# Mutating a minibinder against 5-formyltetrahydrofolate cyclo-ligase

The target was 5-formyltetrahydrofolate cyclo-ligase from Balneolaceae: MSSLQEQKQALRNRVLSDRKEMPEQDWRERSLAILRSLESTEFFKKADSVHTYVSMNQRREVGTDQLIETLLESDKRVVVPVTNFSDHSLTHIVLHSFGELITNKWGVREPEKEQDEVQPENLDLIIVPMAAGDRKGNRLGYGQGFYDRFLEQTMGMKVGLVFSDFLFDKIPAEEFDVKLDVIITEEELIFL

The starting binder had 63 residues: MTKAEAEKEFRRLLKEAKKIKDKKERERAIYQAVDDMSKYLTGYELLDIREEVGGFEGPDYPR

Predicted structure:
Amino acid sequence: MSSLQEQKQALRNRVLSDRKEMPEQDWRERSLAILRSLESTEFFKKADSVHTYVSMNQRREVGTDQLIETLLESDKRVVVPVTNFSDHSLTHIVLHSFGELITNKWGVREPEKEQDEVQPENLDLIIVPMAAGDRKGNRLGYGQGFYDRFLEQTMGMKVGLVFSDFLFDKIPAEEFDVKLDVIITEEELIFL
Amino acid sequence: MTKAEAEKEFRRLLKEAKKIKDKKERERAIYQAVDDMSKYLTGYELLDIREEVGGFEGPDYPR
Repeated sequence: MSSLQEQKQALRNRVLSDRKEMPEQDWRERSLAILRSLESTEFFKKADSVHTYVSMNQRREVGTDQLIETLLESDKRVVVPVTNFSDHSLTHIVLHSFGELITNKWGVREPEKEQDEVQPENLDLIIVPMAAGDRKGNRLGYGQGFYDRFLEQTMGMKVGLVFSDFLFDKIPAEEFDVKLDVIITEEELIFL
Repeated sequence: MTKAEAEKEFRRLLKEAKKIKDKKERERAIYQAVDDMSKYLTGYELLDIREEVGGFEGPDYPR
């Protein structure tokens, strides 16, 4: 039987390959459905500070562009990550306009200047990317541990966004992995 | 260097980096290759090639 890490990597490879092949229109429609569901919840409406990843749309992550635009038009504080590759950590920066996002040489959109940093414990709501998830609140990330380390430091609600095709009954998971509070697909809203 | 030449050279650099067993040294080699080729290729072009050669491993997905 393969090790747990090998099982995780095999699932990542399969899911990310399948996700990349999603037609753009299907991806856009399903992403918007997920965001509508998120925005309808009481915990979203009550949050003052919302942390969200900036989706890699070519990789068919659940798209967050419309969420970010909605947040920027609201009185909520929008916080996005900046990647520190040297130690696999994230710095969390308040975003004031969509135009502040610059695609770096790694293909990730981030604010160029790291002003107005927010500490993880001060985030009300964290919108979490994932490759796959299960109905027990486990998530499979992309393998470098950025969110695993970040989420350990947070006090806010952790909401995972994933397409229904990649929500499974059970995925490989470590006992100590941080669990999500809510999982949202284009078909379901799952409180955990 | 032409775009086609840069793409070929970037693939070569990535394949050499994958042979490095030490994870930290491998990541440093990939970072250097990205830096070297970023003057000829866009971030999206570099990412597409990294995915082609390296699959879905970091630092390809800083999530």

The target site combined basic residues (Lys20, Arg59 and Lys105), an aromatic patch (Phe85 and Trp106), and a pocket where Tyr53, Met56, Pro129 and Tyr142 lay near the acidic Glu61. The binder met this surface with its second and third helices and its C-terminal loop.

All structures and changes in binding were predicted by computation, and none was confirmed by measurement. Each design was built from and compared with the working design, meaning the best obtained up to that point.

## V34R/L47F/P62G

V34R/L47F/P62G was predicted to impair binding and was discarded. In the starting binder, Val34 of helix 2 rested against target Lys105 and Trp106, Leu47 of helix 3 against target Arg59, and Pro62 of the loop among target Thr83, Phe85, Val108 and Phe146. The variant could not be placed reliably. Charge repulsion, added bulk or a looser loop could each have been responsible.

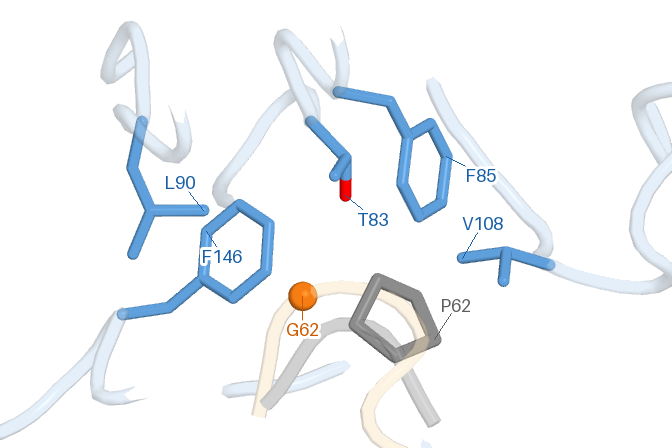
P62G, with the old residue in gray, the new in orange, and target Thr83, Phe85, Leu90, Val108 and Phe146 in blue. These views use one predicted model apiece and draw its polar contacts as dashes; the text follows the consensus of the predictions, so the two can differ.

## D60I

With D60I, predicted binding was essentially unchanged, and the starting binder was retained. Its loop residue Asp60 had only grazed target Met56, and isoleucine only grazed target Trp106, so one marginal contact replaced another.

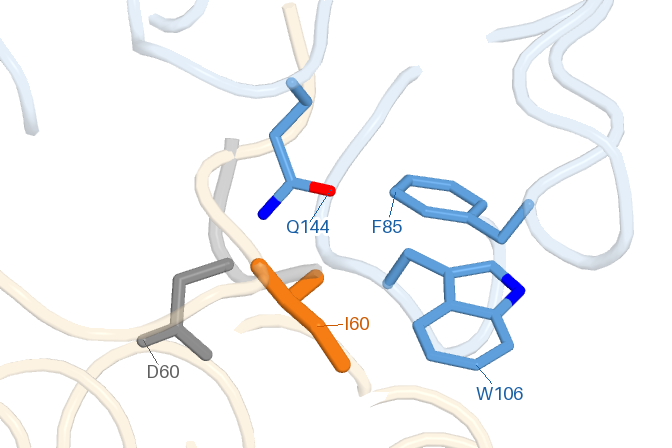
D60I beside target Phe85, Trp106 and Gln144.

## E51N

E51N was predicted to be damaging and was rejected. Binder Glu51, in helix 3, had formed salt bridges with both target Lys20 and Arg59. No dependable complex was obtained with asparagine, which is shorter and neutral and presumably could not replace those bridges.

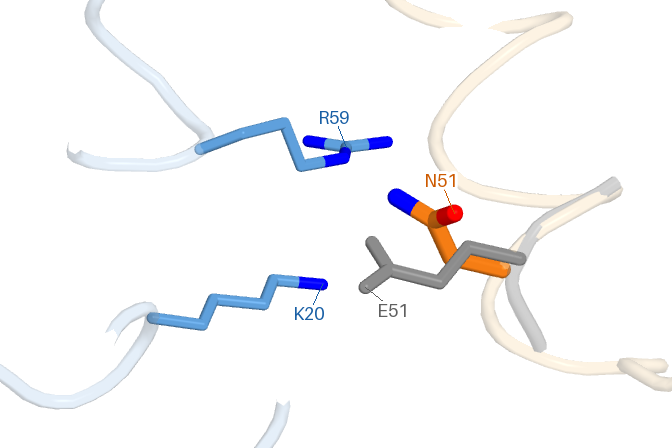
E51N laid onto the earlier pose, with target Lys20 and Arg59.

## E27Q/L46I/P59S

The E27Q/L46I/P59S design was expected to be a weaker binder and was set aside. Binder Glu27, in helix 2, had hydrogen-bonded to target His88, while Leu46 lay against target Lys105 and Pro59 against the aromatic patch. The variant's placement was uncertain, and the three effects could not be separated.

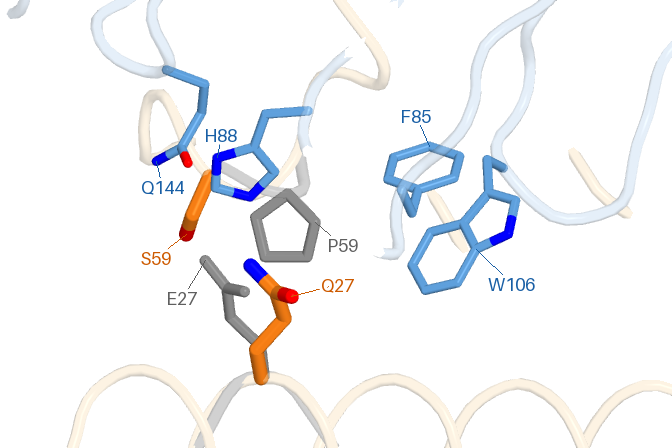
P59S and E27Q laid onto the earlier pose, with target Phe85, His88, Trp106 and Gln144.

## D60N

D60N was predicted to improve binding and entered the working design. Binder Asp60 had scarcely reached the target and Asn60 made no consistent contact, so the contacts did not explain the gain. Asparagine removes a charge while remaining small and polar, a combination that may have suited the loop. Charge removal alone seemed insufficient, since isoleucine had brought no benefit.

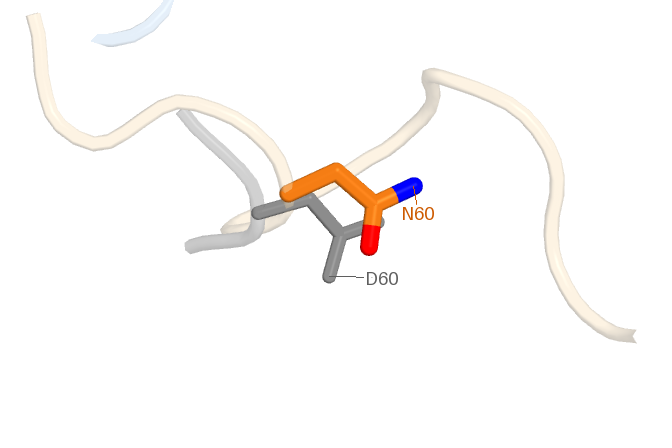
D60N, with no target residue close enough to be drawn.

## E27Q/D48N/F56M

E27Q/D48N/F56M was predicted to be tolerated, but offered no clear gain and was not kept. Binder residue 27 stayed at the fringe of the interface. In helix 3, Asn48 made a hydrogen bond to target Arg59 in place of a salt bridge. In the loop, Phe56 had packed against target Leu16 and Ser17, whereas the methionine made a backbone hydrogen bond to target Gln9. These exchanges may have balanced.

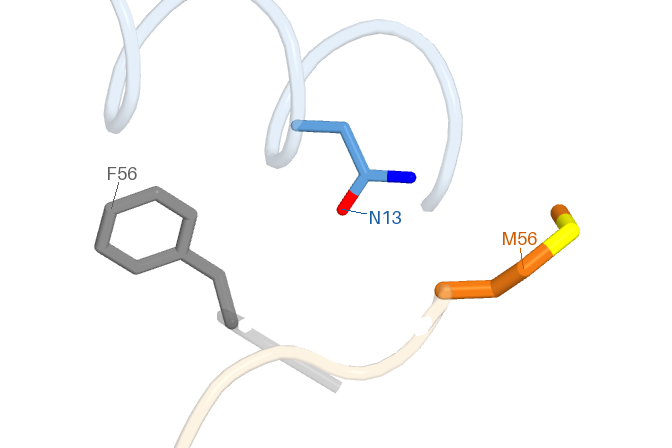
F56M near target Asn13, with the old binder laid onto the new pose.

## D35L/F56H/R63P

Predicted binding was greatly reduced by D35L/F56H/R63P, and the working design stood. Binder Asp35, in helix 2, had formed a salt bridge with target Lys105, and Phe56 had covered target Leu16. The binder's terminal Arg63 had occupied the pocket, pairing with target Glu61 and hydrogen-bonding to the backbone of target Val54. No reliable pose emerged. Neither leucine nor proline can supply a side-chain salt bridge, which suggested two likely causes.

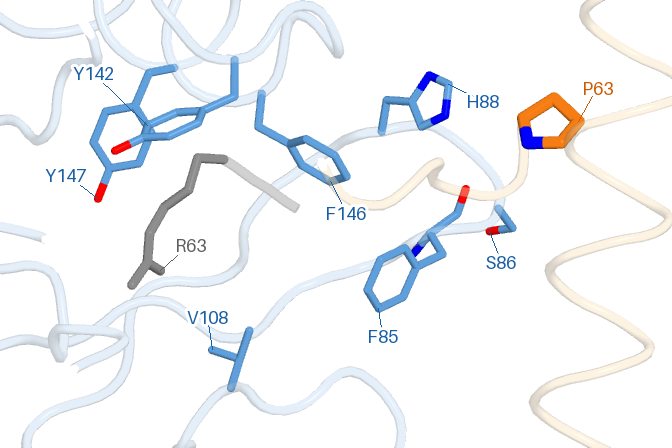
R63P laid onto the earlier pose, with target residues including Phe85, Val108, Tyr142, Phe146 and Tyr147.

## D35Q/Y61Q/R63I

The D35Q/Y61Q/R63I design was predicted to bind far worse and was discarded. It removed the same two charges, together with the ring of binder Tyr61, which had lain against target Met56, Arg59 and Tyr142. Its binding mode was unresolved. Keeping position 35 polar was evidently not enough when the loop also lost two large side chains.

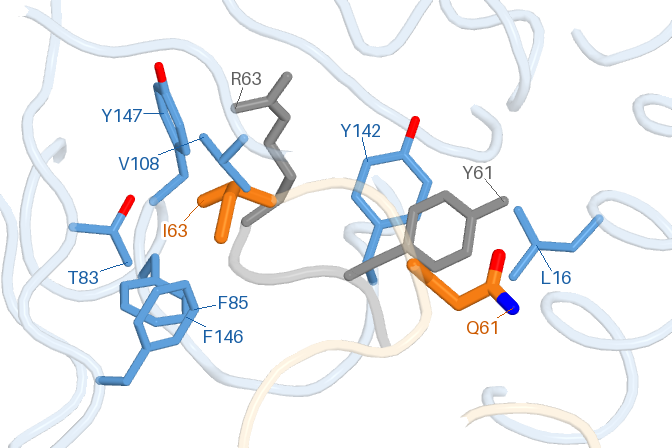
R63I and Y61Q, with target residues including Leu16, Phe85, Tyr142, Phe146 and Tyr147.

## Y31H/L46I/E51D

Y31H/L46I/E51D was predicted to be severely damaging and was rejected. Binder Tyr31, in helix 2, had packed against the aromatic patch and hydrogen-bonded to target His88, while Leu46 and Glu51 engaged the target's basic residues. The variant had no well-defined pose. Although these mutations look conservative, histidine offers a smaller ring, isoleucine branches nearer the backbone and aspartate has less reach, so shape may have mattered as much as chemical class.

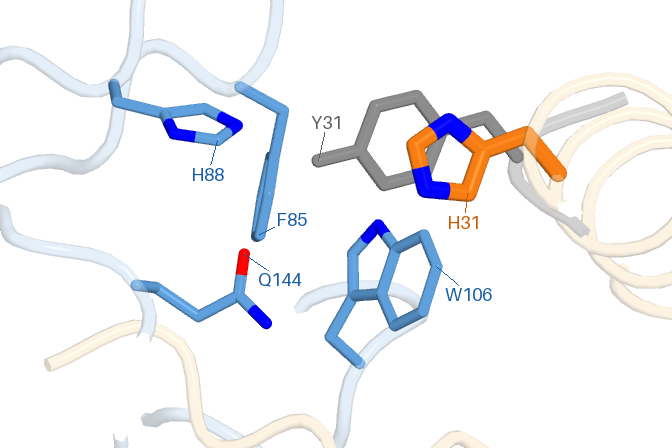
Y31H among target Phe85, His88, Trp106 and Gln144.

## D48N/E51L/N60V

D48N/E51L/N60V was predicted to impair binding and was not carried forward. Binder Asn48 only brushed target Gln58, and Leu51 still lay against target Arg59, but the salt bridges from both positions were gone. Binder Tyr31 also lost its hydrogen bond to target His88. New contacts appeared, including those from binder Val60 and Tyr61 to target Arg59, yet apparently did not compensate.

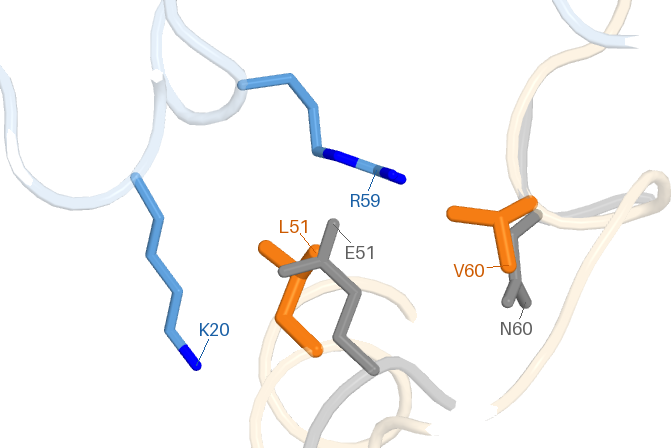
E51L and N60V beside target Lys20 and Arg59.

## Y31E/L47I/P59D

The Y31E/L47I/P59D design was expected to be a much weaker binder and was dropped. Binder Tyr31 and Pro59 had both touched target Trp106, and Leu47 had rested on target Arg59. The new complex could not be modelled with confidence. Placing two carboxylates by the aromatic patch was plausibly costly, although altered branching at position 47 may have contributed.

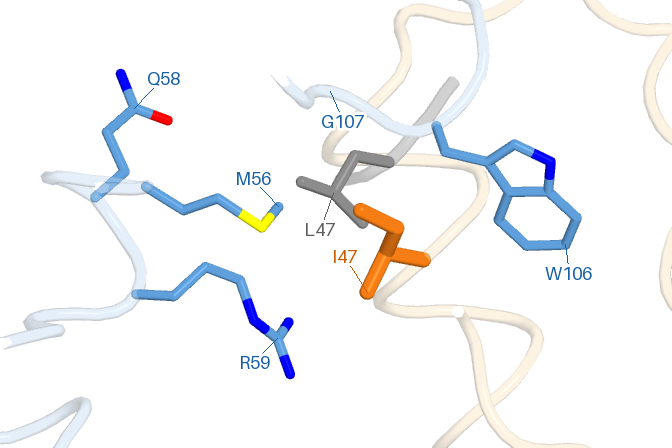
L47I among target Met56, Gln58, Arg59, Trp106 and Gly107.

## K39D/Y44D/G58L

Predicted binding was improved by K39D/Y44D/G58L, and all three mutations joined D60N in the working design. Binder Tyr44, in helix 3, had packed against target Gln58, Thr103 and Gly107, whereas Asp44 hardly touched that surface. Neither Asp39 nor Leu58 made a lasting contact, and the backbone hydrogen bond from Gly58 to target Gln144 disappeared, though binder Glu57 gained a hydrogen bond to target Asn13. These contacts did not readily explain the gain. A more negative binder may have better complemented the site's basic residues.

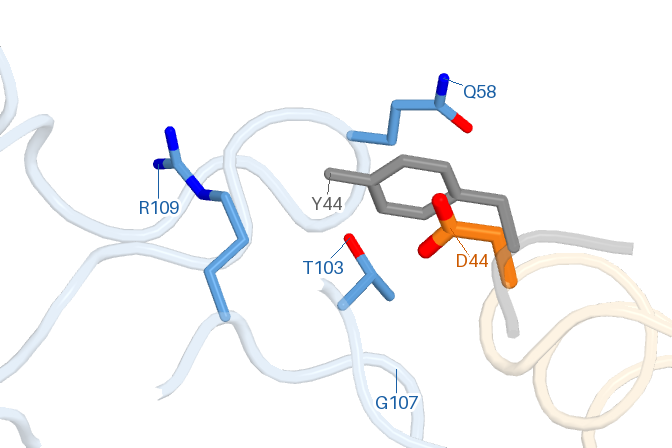
Y44D beside target Gln58, Thr103, Gly107 and Arg109.

## E27Q

On its own, E27Q was predicted to impair binding and was rejected. Binder Gln27 turned a glancing contact with target Gln144 into a hydrogen bond, and Phe56 gained packing against target Asn13. The contacts therefore did not account for the loss, which might have reflected the removal of a negative charge.

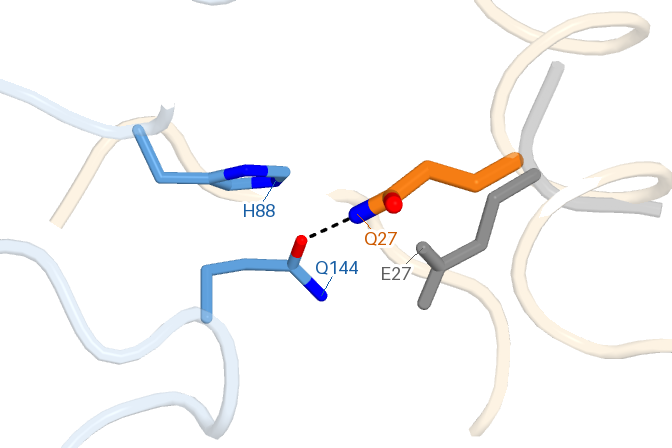
E27Q with target His88 and Gln144.

## E27Q/A29F/N60I

With E27Q/A29F/N60I, predicted binding was about unchanged, so the working design remained. Binder Ile60 packed against target Phe85, Trp106 and Gln144, where asparagine had made only faint contact, while Phe29 in helix 2 stayed off the interface. Gln27 again bonded to target Gln144, but binder Tyr31 lost its bond to that residue and Leu46 left target Lys105. Comparison with E27Q alone suggested that A29F and N60I together offset its cost.

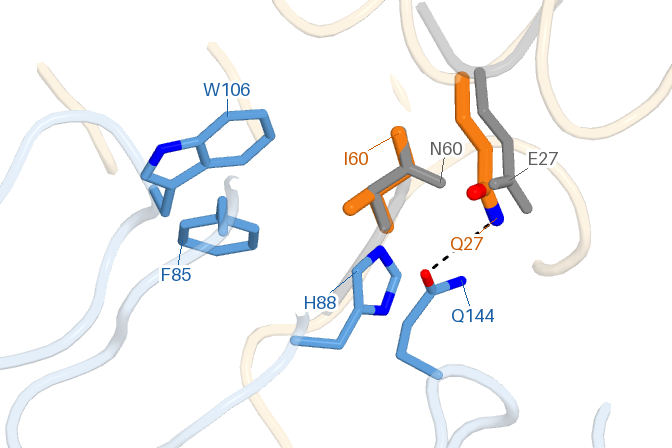
N60I and E27Q with target Phe85, His88, Trp106 and Gln144.

## E27Q/L58P/N60D

E27Q/L58P/N60D was predicted to impair binding severely and was discarded. None of the new side chains did more than skim the target. Despite some added packing elsewhere, binder Tyr31 lost its hydrogen bonds to target His88 and Gln144, and Phe56 came away from target Leu16. Proline may have distorted the loop, but the design also reversed the favorable D60N and included E27Q.

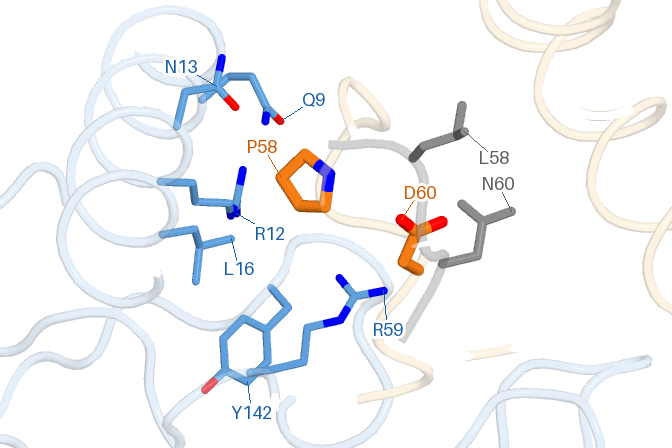
L58P and N60D near target Gln9, Arg12, Asn13, Leu16, Arg59 and Tyr142, with the old binder laid onto the new pose.

## A29F/G54L/N60I

A29F/G54L/N60I was predicted to be advantageous and was adopted into the working design. Binder Ile60 again settled against target Phe85 and Trp106, a suitable environment for a hydrophobic side chain. Among other shifts, binder Asp48 gained a salt bridge with target Lys20, and Tyr61 exchanged target Met56 for Leu16. Phe29 and Leu54 had no steady partners on the target, though replacing glycine may have stabilized helix 3. Because isoleucine at position 60 had earlier been neutral, the gain could not be assigned to it alone.

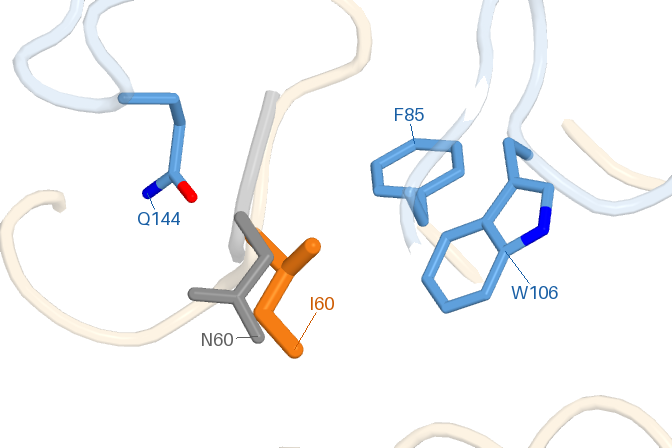
N60I with target Phe85, Trp106 and Gln144.

## R63L

The R63L design was predicted to bind far worse and was rejected. Leucine lay against target Leu90, Phe146 and Tyr147, giving up the arginine's pocket contacts, its salt bridge with target Glu61 and its hydrogen bond to target Val54. Binder Ile60 also lost the aromatic patch. This single mutation isolated the importance of Arg63 and suggested that hydrophobic packing could not replace its reach and charge.

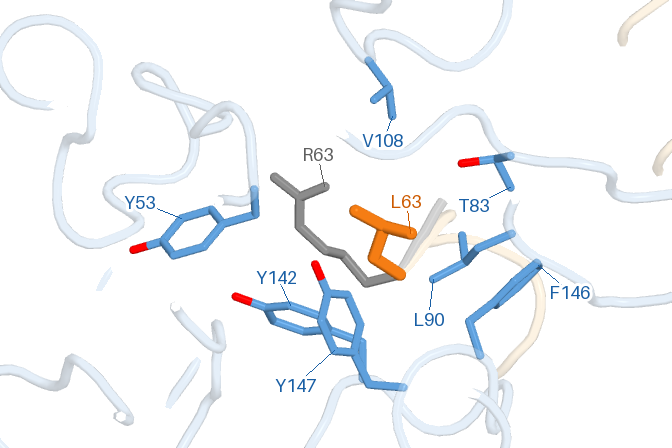
R63L among target residues including Tyr53, Leu90, Tyr142, Phe146 and Tyr147.

## A33V/M37L/P59V

The A33V/M37L/P59V design was expected to be a stronger binder and became the working design. Binder positions 33 and 37 in helix 2, and 59 in the loop, had no persistent target contact before or after these mutations. The loop nevertheless gained packing, with Ile60, Tyr61 and Pro62 reaching target Gln144, Met56 and Thr83, respectively. Losses included the bridge from binder Asp48 to target Lys20. The benefit was probably indirect, perhaps arising from the binder's internal packing or loop shape.

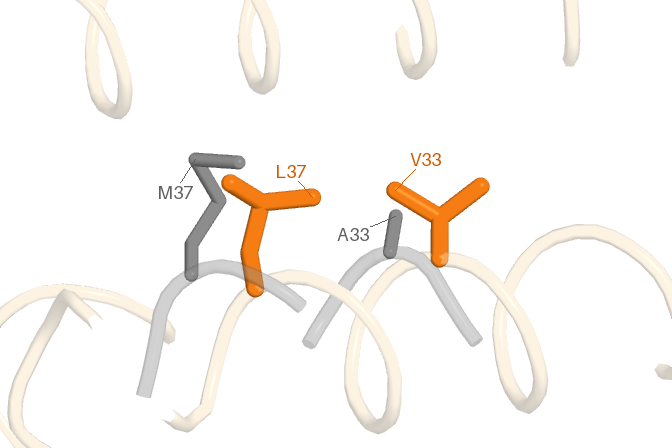
A33V and M37L, with no target residue close enough to be drawn.

## The final design

This last design was the best overall and was predicted to bind far better than the start. It carried A29F/A33V/M37L/K39D/Y44D/G54L/G58L/P59V/D60I, with position 60 having passed through asparagine.

Its sequence was: MTKAEAEKEFRRLLKEAKKIKDKKERERFIYQVVDDLSDYLTGDELLDIREEVLGFELVIYPR

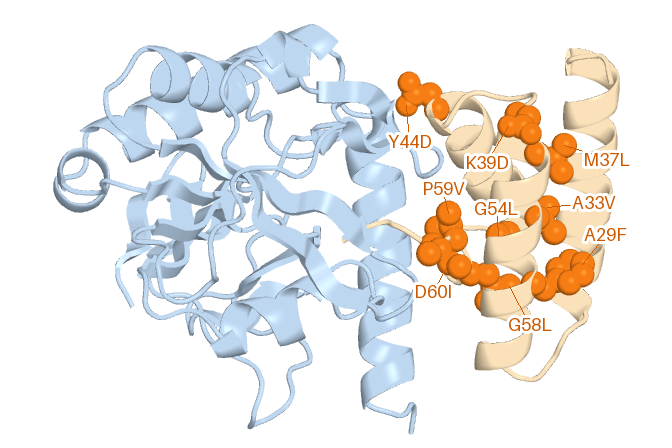
The whole final complex, with the target in pale blue, the binder in pale orange and side chains that differ from the start as orange spheres.

## What the target wants from a binder

The predictions most clearly favored a long, positive arginine at binder position 63, reaching target Glu61 and the Val54 backbone, and a glutamate at position 51, spanning target Lys20 and Arg59. Single mutations supported both. Binder Asp35 and Asp48 added salt bridges to target Lys105 and Arg59, respectively, although both were tested only in combinations and Asn48 was tolerated in one.

Around these charges, the favored designs placed aromatic or hydrophobic side chains. Binder Tyr31, Val34, Ile60 and Pro62 covered the aromatic patch, Leu46 and Leu47 lay against target Lys105 and Arg59, and Phe56 and Tyr61 met target Leu16. Designs that shortened or neutralized Glu51, replaced Arg63 or Tyr31, or introduced aspartate at binder position 59 or 60 were all disfavored, as was E27Q alone.

The predicted gains came from preserving the main contacts while changing their surroundings, with acidic residues at binder positions 39 and 44, an uncharged residue at 60, and hydrophobic residues at positions that hardly touched the target.